# Nanobody mutations against a Rhizobacter Hpt domain-containing protein

The target is an Hpt domain-containing protein from unclassified Rhizobacter.

Target sequence: MNFPKVTFDTRRALADFDGDADSIAKVLLAFLEDLDTGRTALEDAPARGRAAYAAVLHELANSLESIWCFDAGRRVREIERSCHGGEVLDTVLVQHEVTQLLEAAADGAREWLRQRFS

Starting nanobody, numbered sequentially like the target: DVQLVESGGGLVQPGGSLRLSCAYSGSTSNIFSIDWYRQAPGKERELVAGIVIGSPPSADSTNYADSVKGRFTISRDSAKNTVYLQMNSLKPEDTAVYYCNARKIVRAELIDYWGQGTQVTVSS

Computed backbone of the complex, before any changes:
């Protein structure tokens, strides 16, 4: 399975924390710690209805932006808007895409942390 | 919490091979990495090889100390919750107690868990 490449905005992260890599690491670790909850919410959301799905996508987009994955967050937010607009979504393809974005962001966070702790 | 049990250590001649196992169990959610360290008498504990756990397992990232590259291979069987260290072309300088380490994310911090260690002795 090929994960899409997700860009982590390192320059923006360092600017936001005035170069404090320890604080950046805590944000990334918090994201990884909550990842199972996010996966479960995403997996369950389509069956719970369109409003619940949009709410989960909203929170996932926030989470991706919080770890400086702005392109991925923007894409998830576009999908959220489609839910609000009443568009018919191919749920199988959307679930696959959102899952790939989430996992690629998690892999990027792990790689950044590995370099810091190696 | 996380329990780690090492096995597979022993006495081996130079040039020989051993395979170490590290079985991890307990509360294994949010494990960030599983690593092998070693400590020879009178020396500091040093990283030998490690795995940063990916999702799925094919996304695992491995790393090695320069002194063991090409001779040691780390791998993980996620179904068995076990990490292996295949050690080939062993040298007397590889003699050490080998420790398995897990780093788990707890409240946005990495917390270390250690096994009891297994002795590897390379001697003619």
């Amino acid at each position: 399975m090929n994960f899409p490449k997700v860009t982590f905005d390192t320059r923006r992260a360092l600017a936001d924390f005035d170069g404090d890599a320890d604080s950046i690491a805590k944000v990334l670790l918090a994201f990884l710690e909550d990842l199972d909850t996010g996966r479960t919410a995403l997996e369950d959301a389509p069956a719970r209805g369109r409003a619940a799905y949009a709410a989960v996508l909203h929170e996932l987009a926030n989470s991706l932006e919080s770890i400086w994955c702005f392109d991925a967050g923007r894409r998830v937010r576009e999908i959220e808007r489609s839910c609000h607009g009443g568009e018919v979504l191919d749920t199988v393809l959307v679930q696959h895409e959102v899952t790939q974005l989430l996992e690629a962001a998690a892999d990027g966070a792990r790689e950044w942390l590995r370099q810091r702790f190696s | 919490d996380v329990q780690l049990v090492e096995s597979g250590g022993g006495l081996v001649q130079p040039g020989g091979s051993l395979r170490l196992s590290c079985a991890y169990s307990g509360s294994t959610s949010n494990i960030f990495s599983i690593d092998w360290y070693r400590q020879a008498p009178g020396k500091e504990r040093e990283l030998v090889a490690g795995i940063v756990i990916g999702s799925p397992p094919s996304a695992d990232s491995t790393n090695y100390a320069d002194s063991v590259k090409g001779r040691f291979t780390i791998s993980r069987d996620s179904a068995k919750n076990t990490v292996y260290l295949q050690m080939n072309s062993l040298k007397p300088e590889d003699t050490a107690v080998y420790y398995c380490n897990a780093r788990k994310i707890v409240r946005a911090e990495l917390i270390d868990y250690w096994g009891q260690g297994t002795q590897v002795t390379v001697s003619s």

All structures and binding effects here are computed predictions, not experimental findings.

## Ser55 to Asp and Arg107 to Trp

Under Ser55 to Asp and Arg107 to Trp, predicted affinity for the target goes down. In CDR2, Ser55 hydrogen-bonds to target Arg39. Aspartate makes this a salt bridge but also sits near target Asp36, where repulsion may outweigh the gain. In CDR3, Trp107 keeps arginine's backbone hydrogen bond to target Glu33. Either mutation could be responsible, and the starting design remains the template.

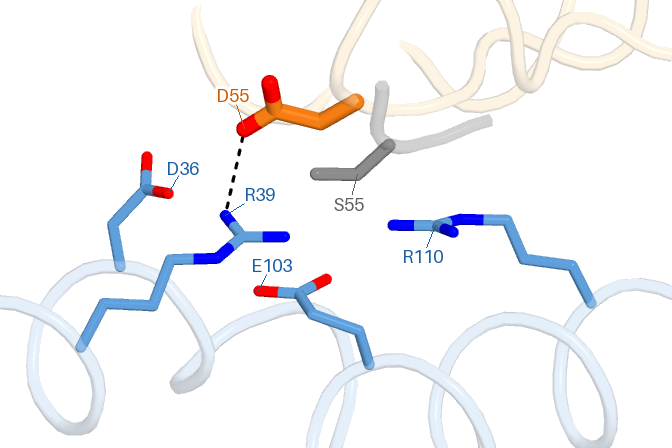
Ser55 to Asp beside target Asp36, Arg39, Glu103 and Arg110, with the old side chain gray, the new one orange and target residues blue. In every panel, a dashed line is a polar contact in that particular model; the text counts only contacts that most of the models share.

## Pro56 to Leu

Under Pro56 to Leu, the modelled affinity of this binder moves upward. Neither residue makes a lasting target contact from this CDR2 position. Neighboring Ser55, however, leaves target Arg39 to rest against target Glu103 and hydrogen-bond to target Asp107. Removing proline's backbone constraint may let the loop settle differently. Leu56 joins the template.

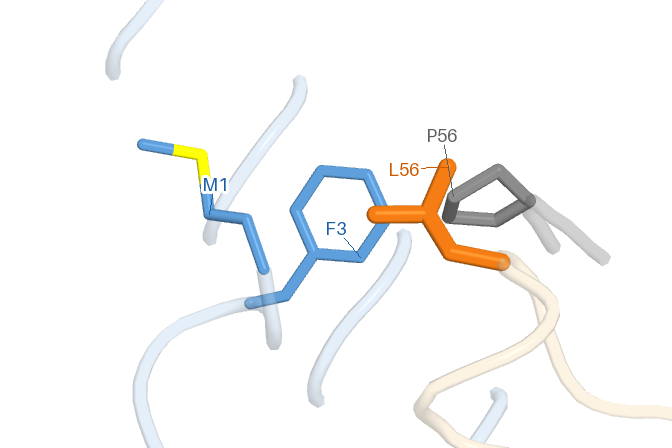
Pro56 to Leu, with target Met1 and Phe3.

## Ile105 to Phe

Our model suggests that Ile105 to Phe greatly hinders recognition of the target. Ile105 in CDR3 nestles against target Leu29, Leu32 and Glu33. With phenylalanine, the binder cannot be placed reliably, so the new contacts are unknown. This largely hydrophobic patch may need isoleucine's compact, branched shape, and Ile105 stays.

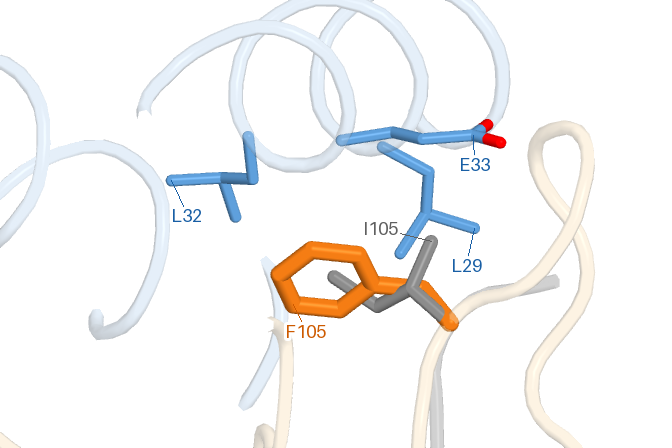
Ile105 to Phe, with target Leu29, Leu32 and Glu33.

## Asn30 to Tyr

Carrying Asn30 to Tyr, the binder is predicted to interact with the target more weakly than the template does. Both side chains lie against target Glu33 from CDR1, and tyrosine adds a hydrogen bond to target Asp36. The contacts do not explain the loss, though they show that an extra bond need not help. Asn30 is retained.

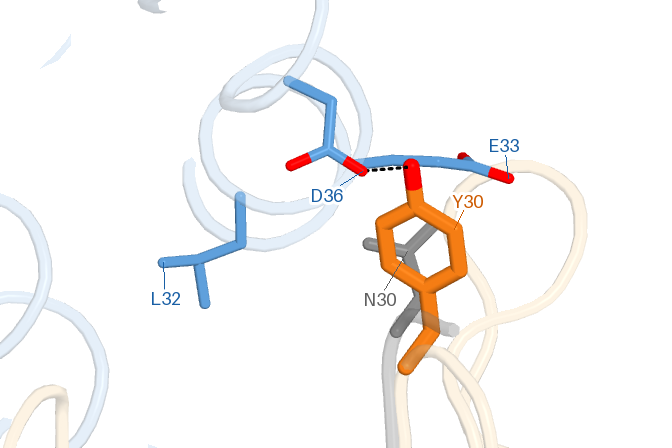
Asn30 to Tyr, with target Leu32, Glu33 and Asp36.

## Gly54 to Ala and Ser58 to Trp

Under Gly54 to Ala and Ser58 to Trp, computed affinity drops sharply. Both sites are in CDR2. Alanine, like glycine, only grazes target Asp107 and Arg110, and position 58 has no persistent partner before or after. These contacts offer no explanation, and the effects cannot be separated. Neither mutation is kept.

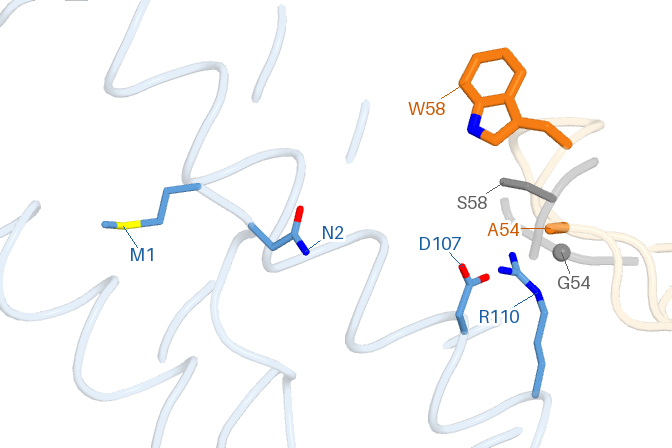
Gly54 to Ala and Ser58 to Trp, with target Met1, Asn2, Asp107 and Arg110.

## Phe32 to Ile

Under Phe32 to Ile, the binder's expected affinity moves steeply downward. The CDR1 ring covers target Arg110 and Leu113, while isoleucine reaches only the arginine. Binder Ile53 and Ser55 lose hydrogen bonds to target Arg110. At target Arg114, binder Ser61 loses a bond as binder Asp35 and Asn63 gain polar contacts. The broad aromatic face probably helps seat the neighboring loop, and Phe32 stays.

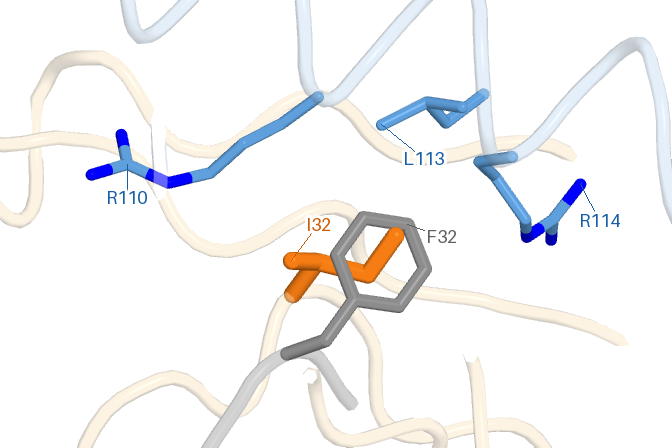
Phe32 to Ile, with target Arg110, Leu113 and Arg114.

## Ala59 to Ile and Leu110 to Ile

Our model suggests that Ala59 to Ile and Leu110 to Ile together severely impair recognition. In the template, Ala59 of CDR2 brushes target Asp107, and Leu110 of CDR3 leans on target Leu29. The variant yields no dependable binding arrangement. Added bulk at 59 or branching nearer the backbone at 110 could disturb the fit, and both mutations are dropped.

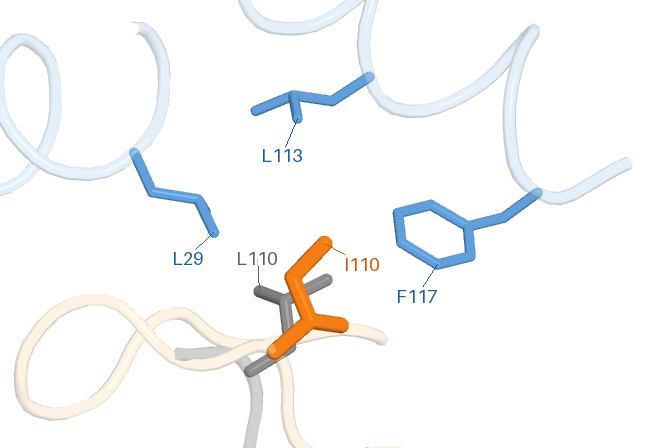
Leu110 to Ile, with target Leu29, Leu113 and Phe117.

## Val52 to Asp and Val106 to Arg

Carrying Val52 to Asp and Val106 to Arg, the binder forms a weaker modelled interaction than the template. Val52 in CDR2 lies against target Arg110 and Arg114. Aspartate gains a salt bridge to the latter but loses the former, suggesting that nonpolar packing may matter more than charge here. Position 106 in CDR3 only skims target Glu33 either way, though its mutation may contribute. The template is unchanged.

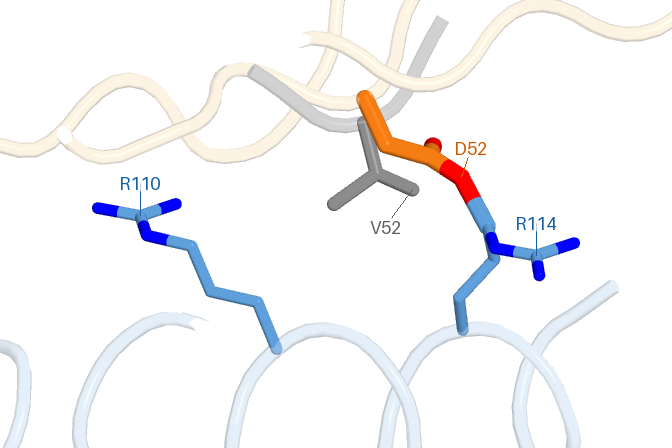
Val52 to Asp, with target Arg110 and Arg114.

## Ser55 to Arg

Under Ser55 to Arg, predicted affinity falls substantially. The template's serine hydrogen-bonds to target Glu103, Asp107 and Arg110. Arginine reaches target Leu35 and forms salt bridges with target Asp36 and Glu103, but brings positive charge close to target Arg39 and Arg110. As with aspartate earlier, this mixed-charge surface seems to offer repulsion alongside attraction. Arginine is not adopted.

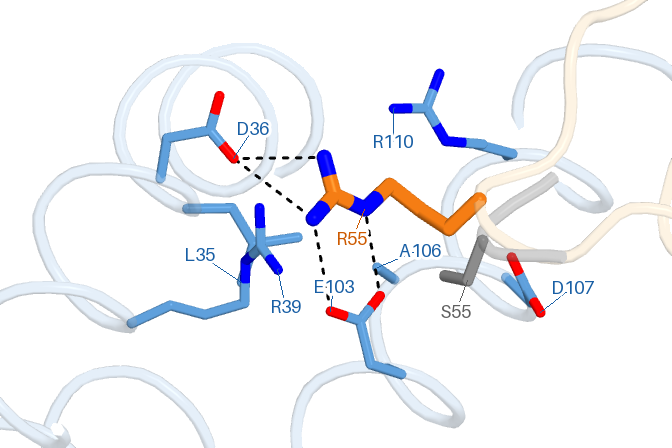
Ser55 to Arg, with target Leu35, Asp36, Arg39, Glu103, Asp107 and Arg110.

## Ile53 to Pro and Arg107 to Asn

Under Ile53 to Pro and Arg107 to Asn, the binder's computed affinity rises. Pro53 in CDR2 loses isoleucine's backbone hydrogen bond to target Arg110, and binder Ser55 loses bonds to target Glu103 and Arg110. Asn107 preserves the backbone bond to target Glu33. The contacts do not account for the gain; proline might stiffen the loop usefully, but neither mutation is tested alone. Both enter the template.

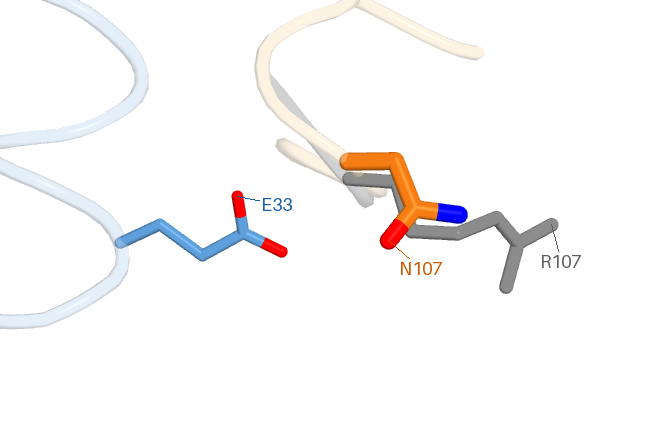
Arg107 to Asn, with target Glu33.

## Gly54 to Ser and Ser55 to Asn

Our model suggests that Gly54 to Ser and Ser55 to Asn together enhance recognition. Ser54 hydrogen-bonds to target Asp107, which glycine scarcely reached. Asn55 gives up serine's bonds to that aspartate and bonds to target Glu103, where binder Leu56 now also rests. Target Arg114 gains packing from binder Phe32 and a salt bridge from binder Asp35, while binder Ser61 loses bonds to target Glu111 and Arg114. Neutral donors plausibly suit these acids without repelling nearby charges. Both mutations are carried forward.

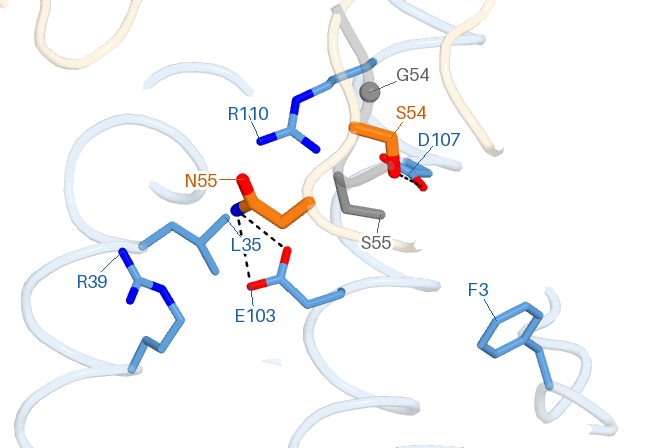
Gly54 to Ser and Ser55 to Asn, with target Glu103, Asp107 and Arg110 among the surrounding residues.

## Ser54 to Gly and Asn107 to Arg

Carrying Ser54 to Gly and Asn107 to Arg, the binder is expected to interact far more weakly than the template. Glycine loses the hydroxyl bond to target Asp107, while position 107 keeps its backbone bond to target Glu33. Target Arg114 loses binder Phe32, Asp35 and Asn63 as partners, although binder Ser61 regains its bonds. At least one of the replaced residues appears important, so Ser54 and Asn107 stay.

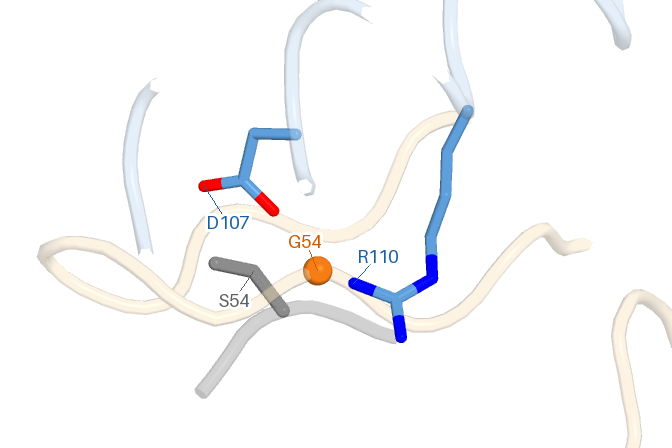
Ser54 to Gly, with target Asp107 and Arg110.

## Ser54 to Phe

Under Ser54 to Phe, modelled affinity goes down. The ring spreads over target Asp107, Arg110 and Glu111 but cannot replace the hydroxyl's hydrogen bond. Binder Asn55 and Leu56 gain backbone bonds to target Asp107, while binder Asp35 and Asn63 lose their links to target Arg114. This single mutation supports a preference for a small donor here, and Ser54 remains.

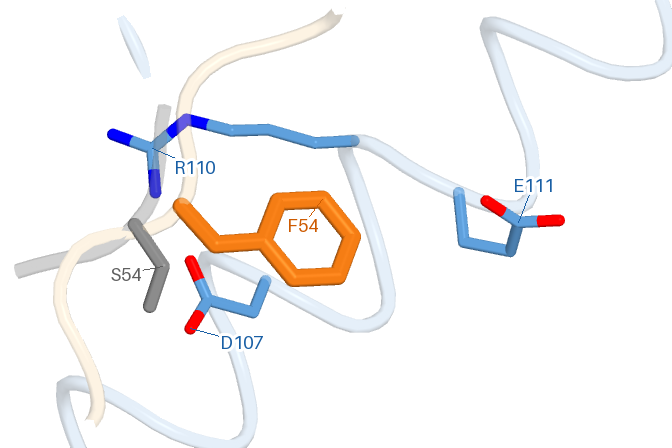
Ser54 to Phe, with target Asp107, Arg110 and Glu111.

## Ile51 to Glu and Glu109 to Phe

Under Ile51 to Glu and Glu109 to Phe, the binder's predicted affinity declines steeply. Position 51 in CDR2 makes only glancing contact with target Arg114 either way. In CDR3, Phe109 forfeits glutamate's salt bridge to target Lys26 and hardly meets that lysine or target Leu29. Binder Phe32 shifts from target Arg114 toward target Leu32, and binder Asn55 and Asn63 lose hydrogen bonds. The broken salt bridge is one plausible cause, but it is not isolated. Neither mutation is kept.

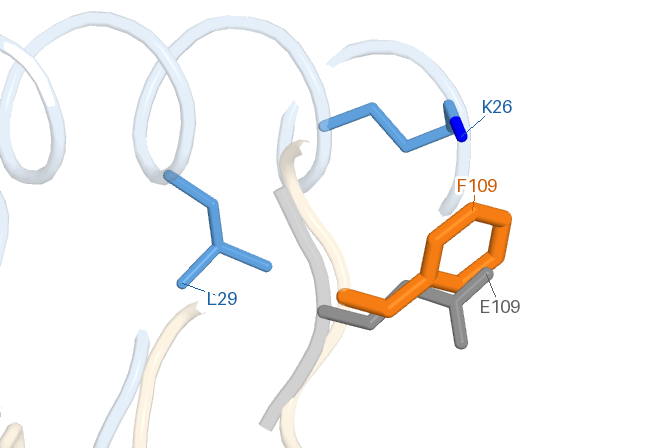
Glu109 to Phe, with target Lys26 and Leu29.

## Val52 to Gln and Ile105 to Met

Our model suggests that Val52 to Gln and Ile105 to Met strongly hinder recognition. Gln52 retains packing against target Arg110 and Arg114 and adds a hydrogen bond to the former's backbone. Met105 still meets target Leu29 and Leu32 but loses target Glu33. Nearby, binder Ala108 leaves target Ala30, and binder Glu109 loses its salt bridge. Flexible methionine may seat CDR3 less well, although glutamine could share responsibility. The template stands.

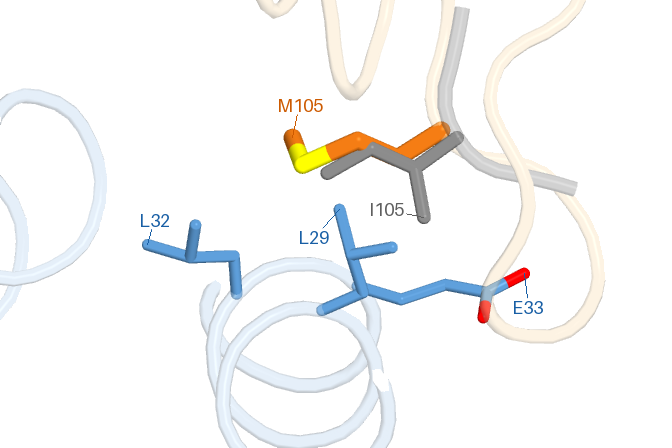
Ile105 to Met, with target Leu29, Leu32 and Glu33.

## The final design

The best design combines Ile53 to Pro, Gly54 to Ser, Ser55 to Asn, Pro56 to Leu and Arg107 to Asn. Its interface is modelled with confidence, and its predicted binding is far better than the starting nanobody's.

Final sequence: DVQLVESGGGLVQPGGSLRLSCAYSGSTSNIFSIDWYRQAPGKERELVAGIVPSNLPSADSTNYADSVKGRFTISRDSAKNTVYLQMNSLKPEDTAVYYCNARKIVNAELIDYWGQGTQVTVSS

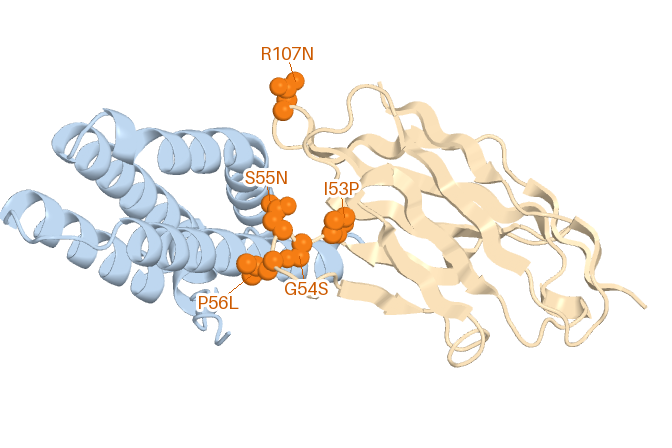
The final complex, with the target pale blue, the binder pale orange and side chains that differ from the start as orange spheres.

## What this target wants

The predictions favor closely fitted hydrophobic side chains: an aromatic ring at binder position 32 against target Arg110, Leu113 and Arg114, and isoleucine at 105 against target Leu29, Leu32 and Glu33. Evidence from paired mutations also supports keeping binder Val52 against the two arginines, Leu110 against target Leu29 and Phe117, and Glu109 opposite target Lys26.

In CDR2, they favor small neutral donors, with Ser54 bonding to target Asp107 and Asn55 to target Glu103. Leucine is preferred to proline at 56, where it ultimately contacts target Phe3, Glu103 and Ala104. Binder Asp35 and framework Asn63 hold target Arg114, and the backbone at binder positions 107 and 108 holds target Glu33.

The predictions argue against charge at binder position 55, aromatic bulk at 30, 54 or 105, and replacing the ring at 32 with isoleucine. On this mixed-charge surface, a new salt bridge or hydrogen bond often fails to improve predicted binding, so each needs weighing against nearby like charges and the packing it displaces.